# A nanobody against a CPCC family protein, swap by swap

Our target was a CPCC family cysteine-rich protein from Bacilli: MKGLINIRFKCDCCGYYTLVEESDEICPVCGWQEDNVQRRYPDSTGGANYEISLNEAKKSYEKLGVFNPKYINDVRKPLPEELPENNI

Our starting binder was this nanobody: QVQLVESGGGLVQAGGSLRLSCAASESIPSTYLMGWFRQAPGPEREFVATIGLSRGRLYYRNSVKGRFTISRDNAKNTVYLQMNNMKPEDTAVYYCAAANPYSRGGTDEIDYWGQGTQVTVSS

This is the structural model for those sequences.
């Protein structure tokens, strides 16, 4: 595993490679918490992201830079290593 | 092998209520979800609601949120779907289902299905 220390996983909401683990992690760029149910049923609400579905979260991120406007002050821009072109 | 048995379906007038039950024949692992899907004439089975067996996380199809409530009885391996303010669009065969959302197989397949119970909402 030494050659794989920096493997990152893509956030389902914003698409940046901000996650170290595949589940339950909160993305620091958009605020979305990974949820396998909402990944499978992207119009579902509930679970870790409360009232916001994945499809709604993607629209909010695209418009405002955060999955839920309530958390606008808790997020950051992606780092260079989190960009899709720097992850395979 | 786990068997899921639904009950509580039937005929109800629009605006009415029904409560569905789904009993599992044996304990289902806590990593699983249990819940409900439905199939109306023509369309595919659609997700309705699920509840996590560990922490009780609730998920709803957006169109039923506020009208339907999923719950479970931890001691009885049973989940319930309370359906209030029912509409003709809720008419369907309702299927109980259980699945491991963390399966490494990468499949969207449900691990266990019930046989289904008919719910009909008359206008």
């Amino acid at each position: 595993m030494k050659g794989l220390i920096n493997i990152r996983f893509k956030c389902d909401c914003c698409g940046y490679y901000t996650l170290v683990e595949e589940s339950d992690e909160i993305c620091p760029v958009c605020g979305w918490q990974e949820d396998n149910v909402q990944r499978r049923y992207p119009d579902s609400t509930g679970g870790a992201n409360y009232e916001i579905s994945l499809n709604e979260a993607k629209k909010s991120y695209e418009k405002l830079g955060v999955f839920n406007p309530k958390y606008i002050n808790d997020v950051r821009k992606p780092l260079p290593e989190e960009l899709p072109e720097n992850n395979i | 092998q786990v068997q899921l048995v639904e009950s509580g379906g039937g005929l109800v007038q629009a605006g009415g209520s029904l409560r569905l039950s789904c009993a599992a024949s044996e304990s289902i692992p806590s990593t699983y979800l249990m819940g409900w899907f439905r199939q109306a004439p023509g369309p595919e089975r659609e997700f309705v609601a699920t509840i996590g067996l560990s922490r009780g996380r609730l998920y709803y199809r957006n169109s039923v949120k506020g009208r339907f409530t999923i719950s479970r009885d931890n001691a009885k391996n049973t989940v319930y779907l309370q359906m209030n303010n029912m509409k003709p669009e809720d008419t369907a065969v309702y299927y109980c289902a259980a699945a491991n959302p963390y399966s490494r197989g990468g499949t969207d397949e449900i691990d266990y299905w019930g046989q289904g119970t008919q719910v009909t909402v008359s206008s």

Residues are numbered sequentially along each chain, without an antibody numbering scheme. Every structure and outcome here was computed, and no affinity was measured.

Let's begin with the site. On the target, N36, V37, Q38, R40 and E56 lay in helices, S44, T45, G46 and G47 in strands, and D35, Y41, D43, A48 and E51 in loops.

The nanobody met the strand backbone to backbone, with hydrogen bonds from its L58 to target G47 and from its Y60 to target T45. In CDR2, the second of its three binding loops, R57 formed a salt bridge with target D35, and Y59 lay between helix and strand. From CDR1, L33 rested against target V37, while P101 and Y102 of CDR3 met target N36. The framework took part too, with F37 and F47 against target Y41, and F47 also against target S44.

Each round was built from, and compared with, the best design up to that point, which I'll call the reference.

## The loops around target V37 and R40

Round 1 made the swap T107P in CDR3, and it was predicted to be harmless, with no gain either. Threonine had only grazed target R40, and proline did the same. Proline restricts the backbone and has no amide hydrogen to donate, so the loop apparently tolerated both changes here. The starting design remained the reference.

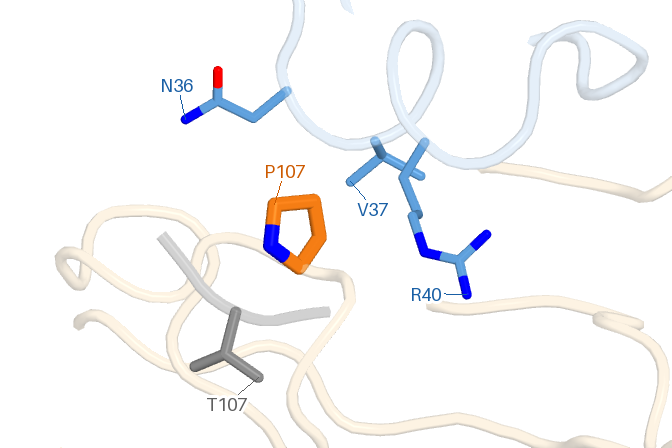
T107P near target N36, V37 and R40, with the old binder laid onto the new pose, the old side chain in gray, the new one in orange and target residues in blue. Only one of the repeated predictions is pictured each time, with dashes for its possible hydrogen bonds; the text counts only contacts that most of the models share.

In round 2, T50Q in CDR2 came with T107F in CDR3, and the pair was predicted to weaken binding. Binder T50 had made slight contact with target V37, as T107 had with target R40. The variant could not be placed reliably on the target, so we have no new contacts to read. Both replacements were larger, which makes crowding a possibility, but neither can be singled out. Both were dropped.

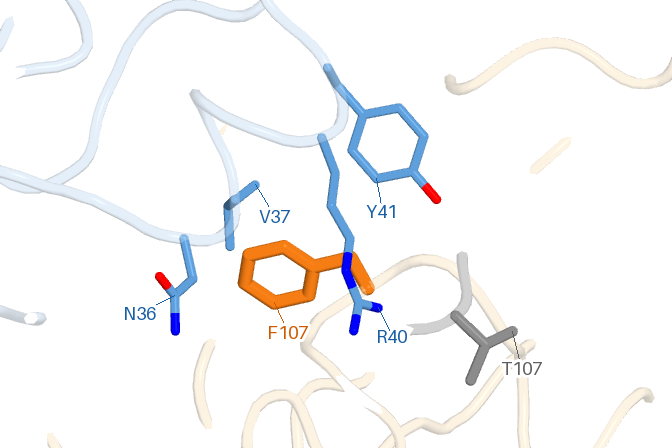
T107F beside target N36, V37, R40 and Y41, with the variant laid onto the earlier pose.

Round 3 combined Y59S in CDR2 with N100K in CDR3, giving a design predicted to bind more weakly. Binder Y59 had hydrogen-bonded to target D35 and lain against D35, V37, Q38, G46 and G47, whereas binder N100 had hardly reached target R40. The variant's position was uncertain. Serine could cover little of the tyrosine's surface, and lysine may have put a positive charge near the target's arginine, so either could have contributed. We kept the starting design.

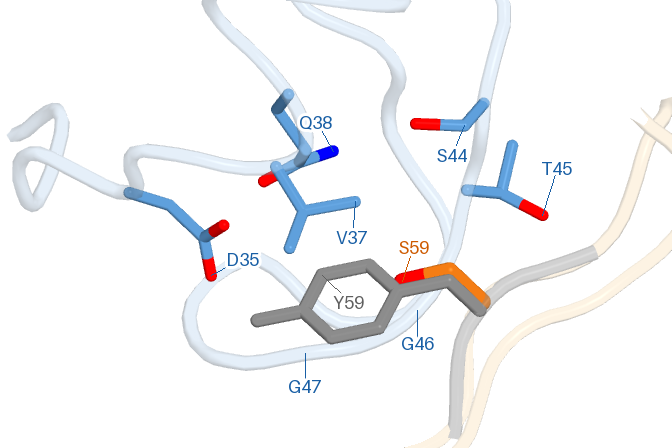
Y59S among target D35, V37, Q38 and S44 to G47, with the variant laid onto the earlier pose.

Round 4 combined R57Y in CDR2 with R104F in CDR3, giving a design predicted to bind more tightly. Binder R57 had paired with target D35 and leaned on target G47. Tyrosine gave up that salt bridge and lay against target G47 and A48. Binder R104 had had no consistent partner, while phenylalanine settled against target V37.

Why might giving up a salt bridge be affordable? An exposed charge pair competes with water and often contributes little. Meanwhile, glycine and alanine leave room for a ring to approach the backbone, and valine offers a nonpolar surface. Either new ring could have supplied the gain, and both entered the new reference.

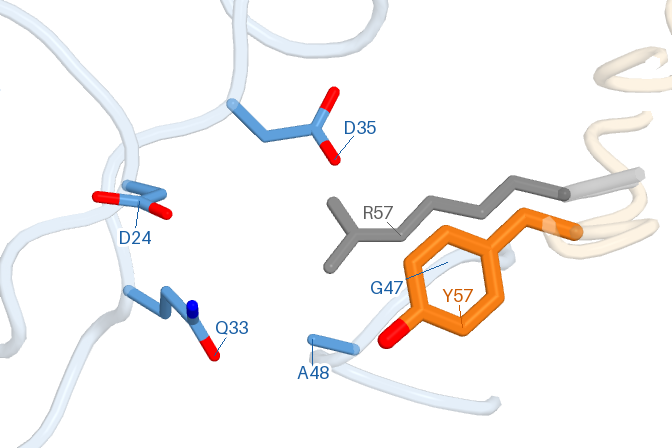
R57Y with target D24, Q33, D35, G47 and A48.

The lone swap of round 5, T50S in CDR2, was predicted to be harmful. In the current reference, T50 sat against target V37, and with serine no dependable arrangement of the complex emerged. Serine keeps threonine's hydroxyl but lacks its methyl group, so that small piece may have mattered for packing or for local shape. The larger glutamine had also been part of a setback, which would fit a need for a particular size. Threonine stayed.

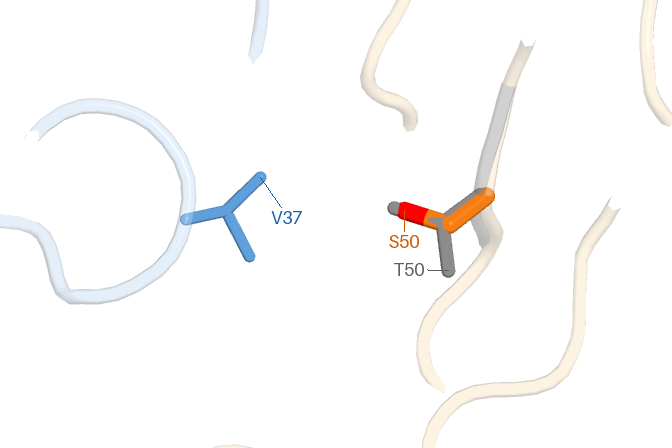
T50S next to target V37.

Round 6 brought L33Y in CDR1 and R55T in CDR2, which together were predicted to strengthen binding. By then binder L33 only skimmed target V37, and tyrosine made fuller contact with it. Binder R55 had brushed target D24, while threonine had no lasting contact. Better coverage of the valine is a plausible explanation, although the swaps were never separated. Both were carried forward.

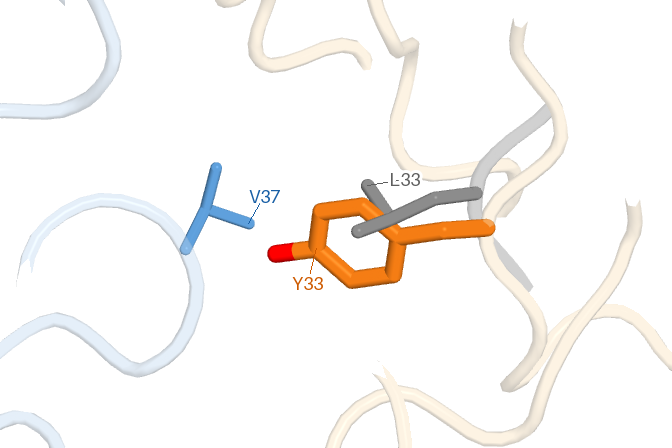
L33Y next to target V37.

## CDR2 along the strand, CDR3 beside target Y41

Round 7 tried Y59S by itself, and the variant was predicted to bind far more weakly. The tyrosine had still been hydrogen-bonded to target D35, with its ring spanning target V37 and Q38 in the helix and G46 and G47 in the strand. With serine, the nanobody found no convincing position. This time we can assign the loss to one swap, and the likely reason is that serine was too short to fill the space or reach the aspartate. The reference kept Y59.

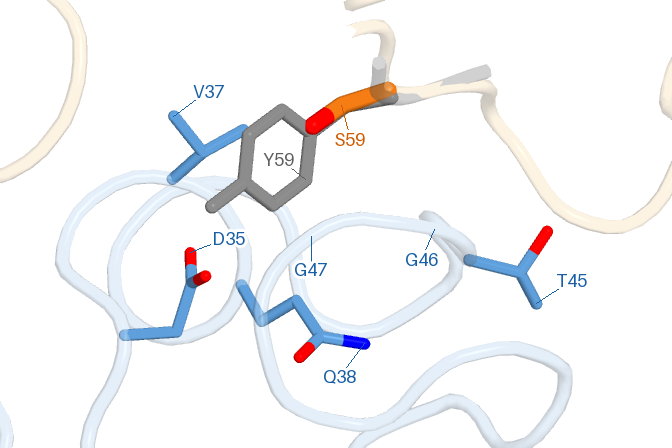
Y59S with target D35, V37, Q38 and T45 to G47.

In round 8, the CDR3 swaps F104L and G106K were predicted to weaken binding. In this reference, binder F104 lay against target Y41, and leucine made a backbone hydrogen bond to that residue instead. Binder G106 had lightly touched target R40 and Y41, whereas lysine only grazed R40. Binder Y102 gained contact with target N36, evidently without making up the difference. The cost may have come from losing aromatic packing, from bringing like charges together, or from replacing a flexible glycine. Neither swap was kept.

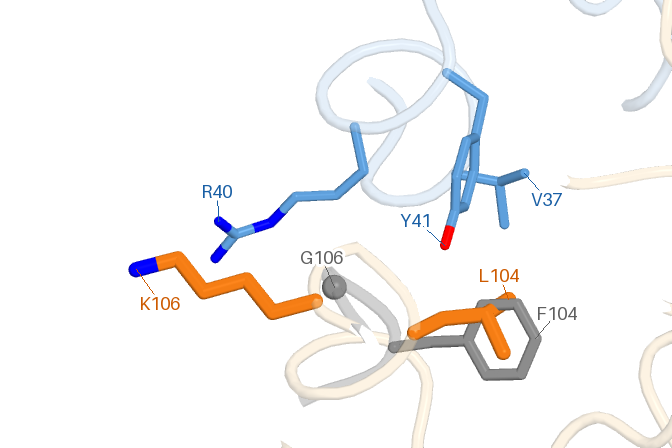
F104L and G106K with target V37, R40 and Y41.

Round 9 changed CDR2 with Y57R and Y59N, and predicted binding became much weaker. These swaps removed the ring lying on target G47 and A48, along with the ring that bridged helix and strand and bonded to target D35. No trustworthy placement remained. Arginine at 57 had been compatible with the starting complex, so I suspect position 59 more, though this pair cannot settle it. The reference was unchanged.

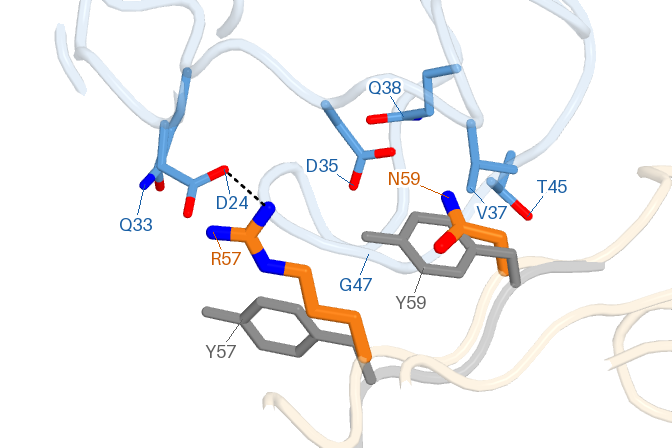
Y57R and Y59N among target residues including D35, V37, Q38 and G47.

Y59V, alone in round 10, was predicted to be very harmful. The tyrosine's contacts had run from target D35 across to G47, and the valine variant could not be positioned with confidence. Valine is nonpolar, but it is short, branches close to the backbone and has no hydroxyl. Hydrophobic character alone seemed insufficient here, and the swap was discarded.

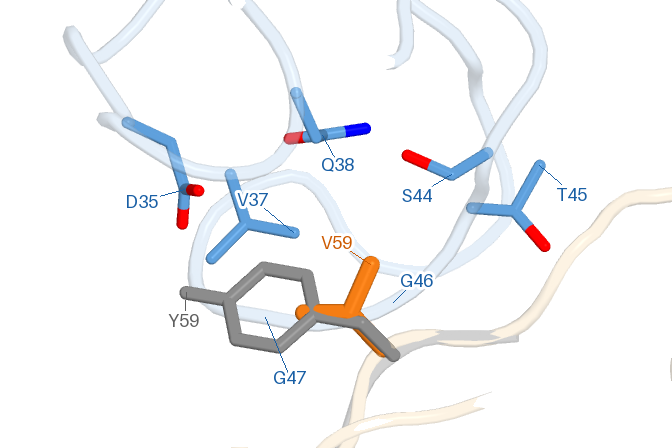
Y59V with target D35, V37, Q38 and S44 to G47.

Round 11 paired Y57V in CDR2 with G106E in CDR3, and the result was predicted to bind more weakly. Where binder Y57 had covered target G47 and A48, valine scarcely reached G47. You might expect glutamate at 106 to pair with target R40, but it only brushed it, and the glycine's light touch on target Y41 disappeared.

As in round 8, binder Y102 gained contact with target N36, and binder position 104 traded packing on target Y41 for a backbone hydrogen bond. Seeing that shift with opposite charges at 106 suggests that losing glycine reshaped the loop, although a second swap was present each time. We kept the reference from round 6.

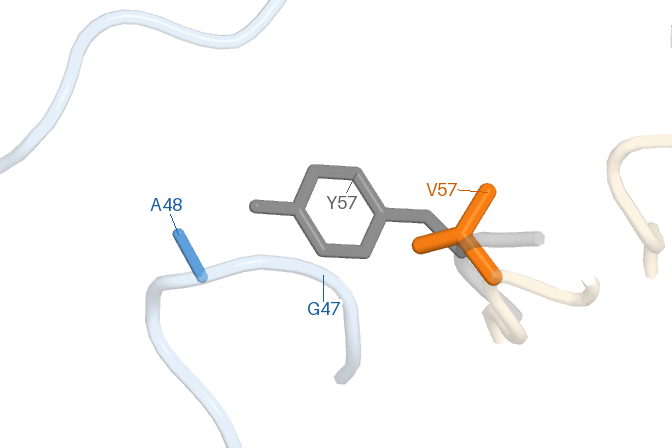
Y57V beside target G47 and A48.

With Y59M in round 12, the nanobody was predicted to bind far more weakly. Methionine is longer than valine and can adapt to many pockets, yet this variant also lacked a reliable placement. It offered neither a flat ring for the target's glycines nor a hydroxyl for target D35, and either absence might explain the loss. Y59 stayed.

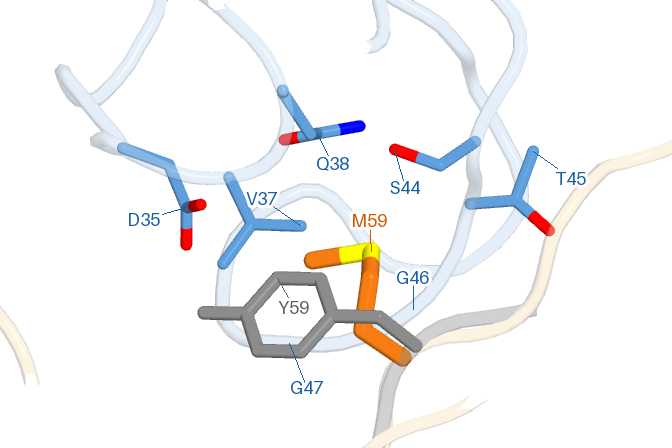
Y59M with target D35, V37, Q38 and S44 to G47.

## CDR3 at the helix, and the neighbouring strand

Round 13 added a methyl group to CDR3 through G105A, which was predicted to be helpful. The glycine's backbone had hydrogen-bonded to target R40 and Y41, while alanine had no persistent target contact, so its own contacts don't explain the gain. Next door, however, binder F104 gained packing against target N36, V37 and R40. Alanine allows fewer backbone shapes than glycine, and it may have favored one that presented the neighbouring ring to the helix. This design became the reference.

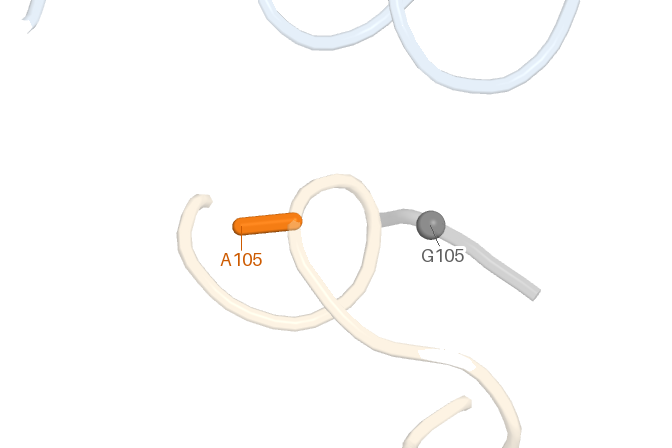
G105A, with the old binder laid onto the new pose and no target residue near enough to be drawn.

In round 14, I110W in CDR3 was predicted to strengthen binding. Isoleucine had made no regular contact with the target, whereas tryptophan hydrogen-bonded to target Y41. Elsewhere, binder D108 gained a salt bridge with target R40, and binder F104 lost its packing on target Y41. Tryptophan has greater reach than isoleucine and a ring NH that can donate a hydrogen bond, so the benefit may have combined a direct contact with a rearranged loop. W110 joined the reference.

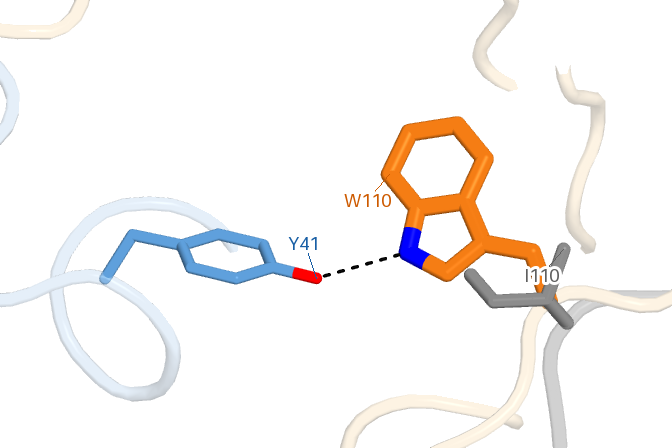
I110W beside target Y41.

Round 15 made the adjacent CDR2 swaps L58M and Y59K, which were predicted to weaken binding greatly. Binder L58 had bonded to target G47 through its backbone, and Y59 had held its usual place by target D35. The variant's placement was too uncertain to interpret. Methionine retains the same backbone groups, so the lost tyrosine is the likelier cause, given the earlier single swaps. Offering the aspartate a positive charge did not rescue this design, and both swaps were dropped.

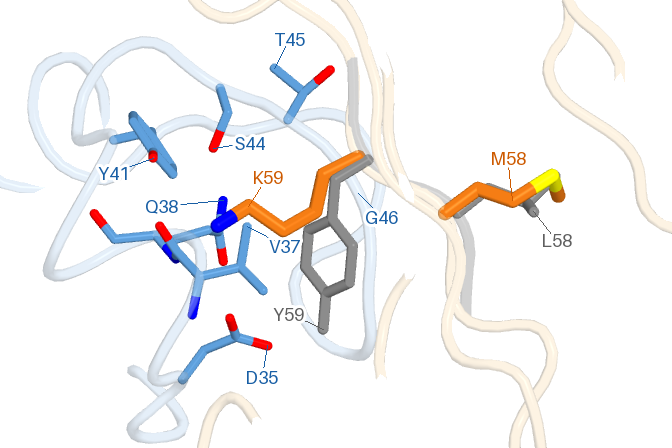
L58M and Y59K near target residues including D35, V37, Q38 and G46, with the variant laid onto the earlier pose.

Round 16 lengthened an acidic CDR3 side chain with D108E, and predicted binding stayed about the same. Aspartate had formed a salt bridge with target R40, while glutamate made a backbone hydrogen bond to it. One contact may have compensated for the other, or the salt bridge may have contributed little. The reference retained D108.

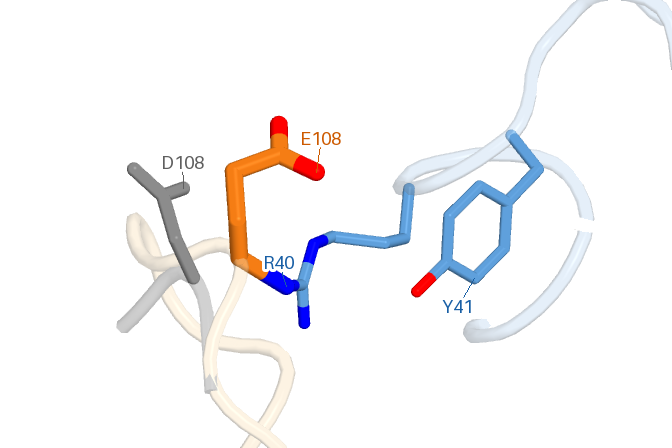
D108E with target R40 and Y41.

P101A, the CDR3 swap of round 17, was predicted to be harmless but no improvement. Proline and alanine each made only glancing contact with target N36, which suggests that the proline ring was doing little for this interface. P101 stayed.

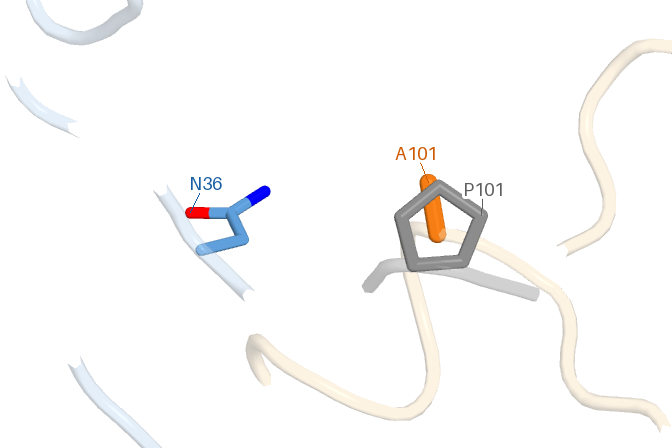
P101A next to target N36.

## The whole interface

The best design overall was the reference from round 14: QVQLVESGGGLVQAGGSLRLSCAASESIPSTYYMGWFRQAPGPEREFVATIGLSTGYLYYRNSVKGRFTISRDNAKNTVYLQMNNMKPEDTAVYYCAAANPYSFAGTDEWDYWGQGTQVTVSS

It carried L33Y, R55T, R57Y, R104F, G105A and I110W, and it was predicted to bind far more tightly than the starting nanobody, with moderate confidence in the modelled interface. Its framework residue K65 also lay against target T45 and hydrogen-bonded to the backbone of target E51.

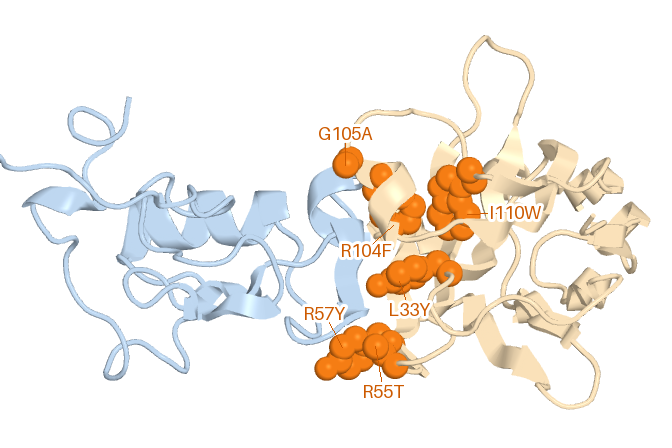
The whole final complex, with the target in pale blue, the binder in pale orange and the side chains that differ from the start as orange spheres.

So what does this target want from a binder? Above all, the predictions favored tyrosine at binder position 59, lying between helix and strand and bonding to target D35. No other aromatic was tried there, so the roles of ring and hydroxyl remained unseparated. Around it, the backbone bonds of binder L58 and Y60 to the strand, and the packing of binder F37 and F47 on target Y41, were present at both start and finish, though never tested in isolation.

The favored designs surrounded target V37 with binder Y33, T50 and F104, and laid binder Y57 over target G47 and A48. Those new rings arrived in paired swaps, so their individual worth is less certain. In CDR3, single swaps supported alanine at 105 and tryptophan at 110, while either acid served at 108, and positions 101 and 107 tolerated alanine and proline respectively.

As for what to avoid, the predictions went most strongly against small, aliphatic or charged replacements for binder Y59, and plainly against trimming T50 to serine. More tentatively, because the evidence came from pairs, they favored keeping the rings at binder positions 57 and 104, and keeping glycine at 106 over a long side chain of either charge.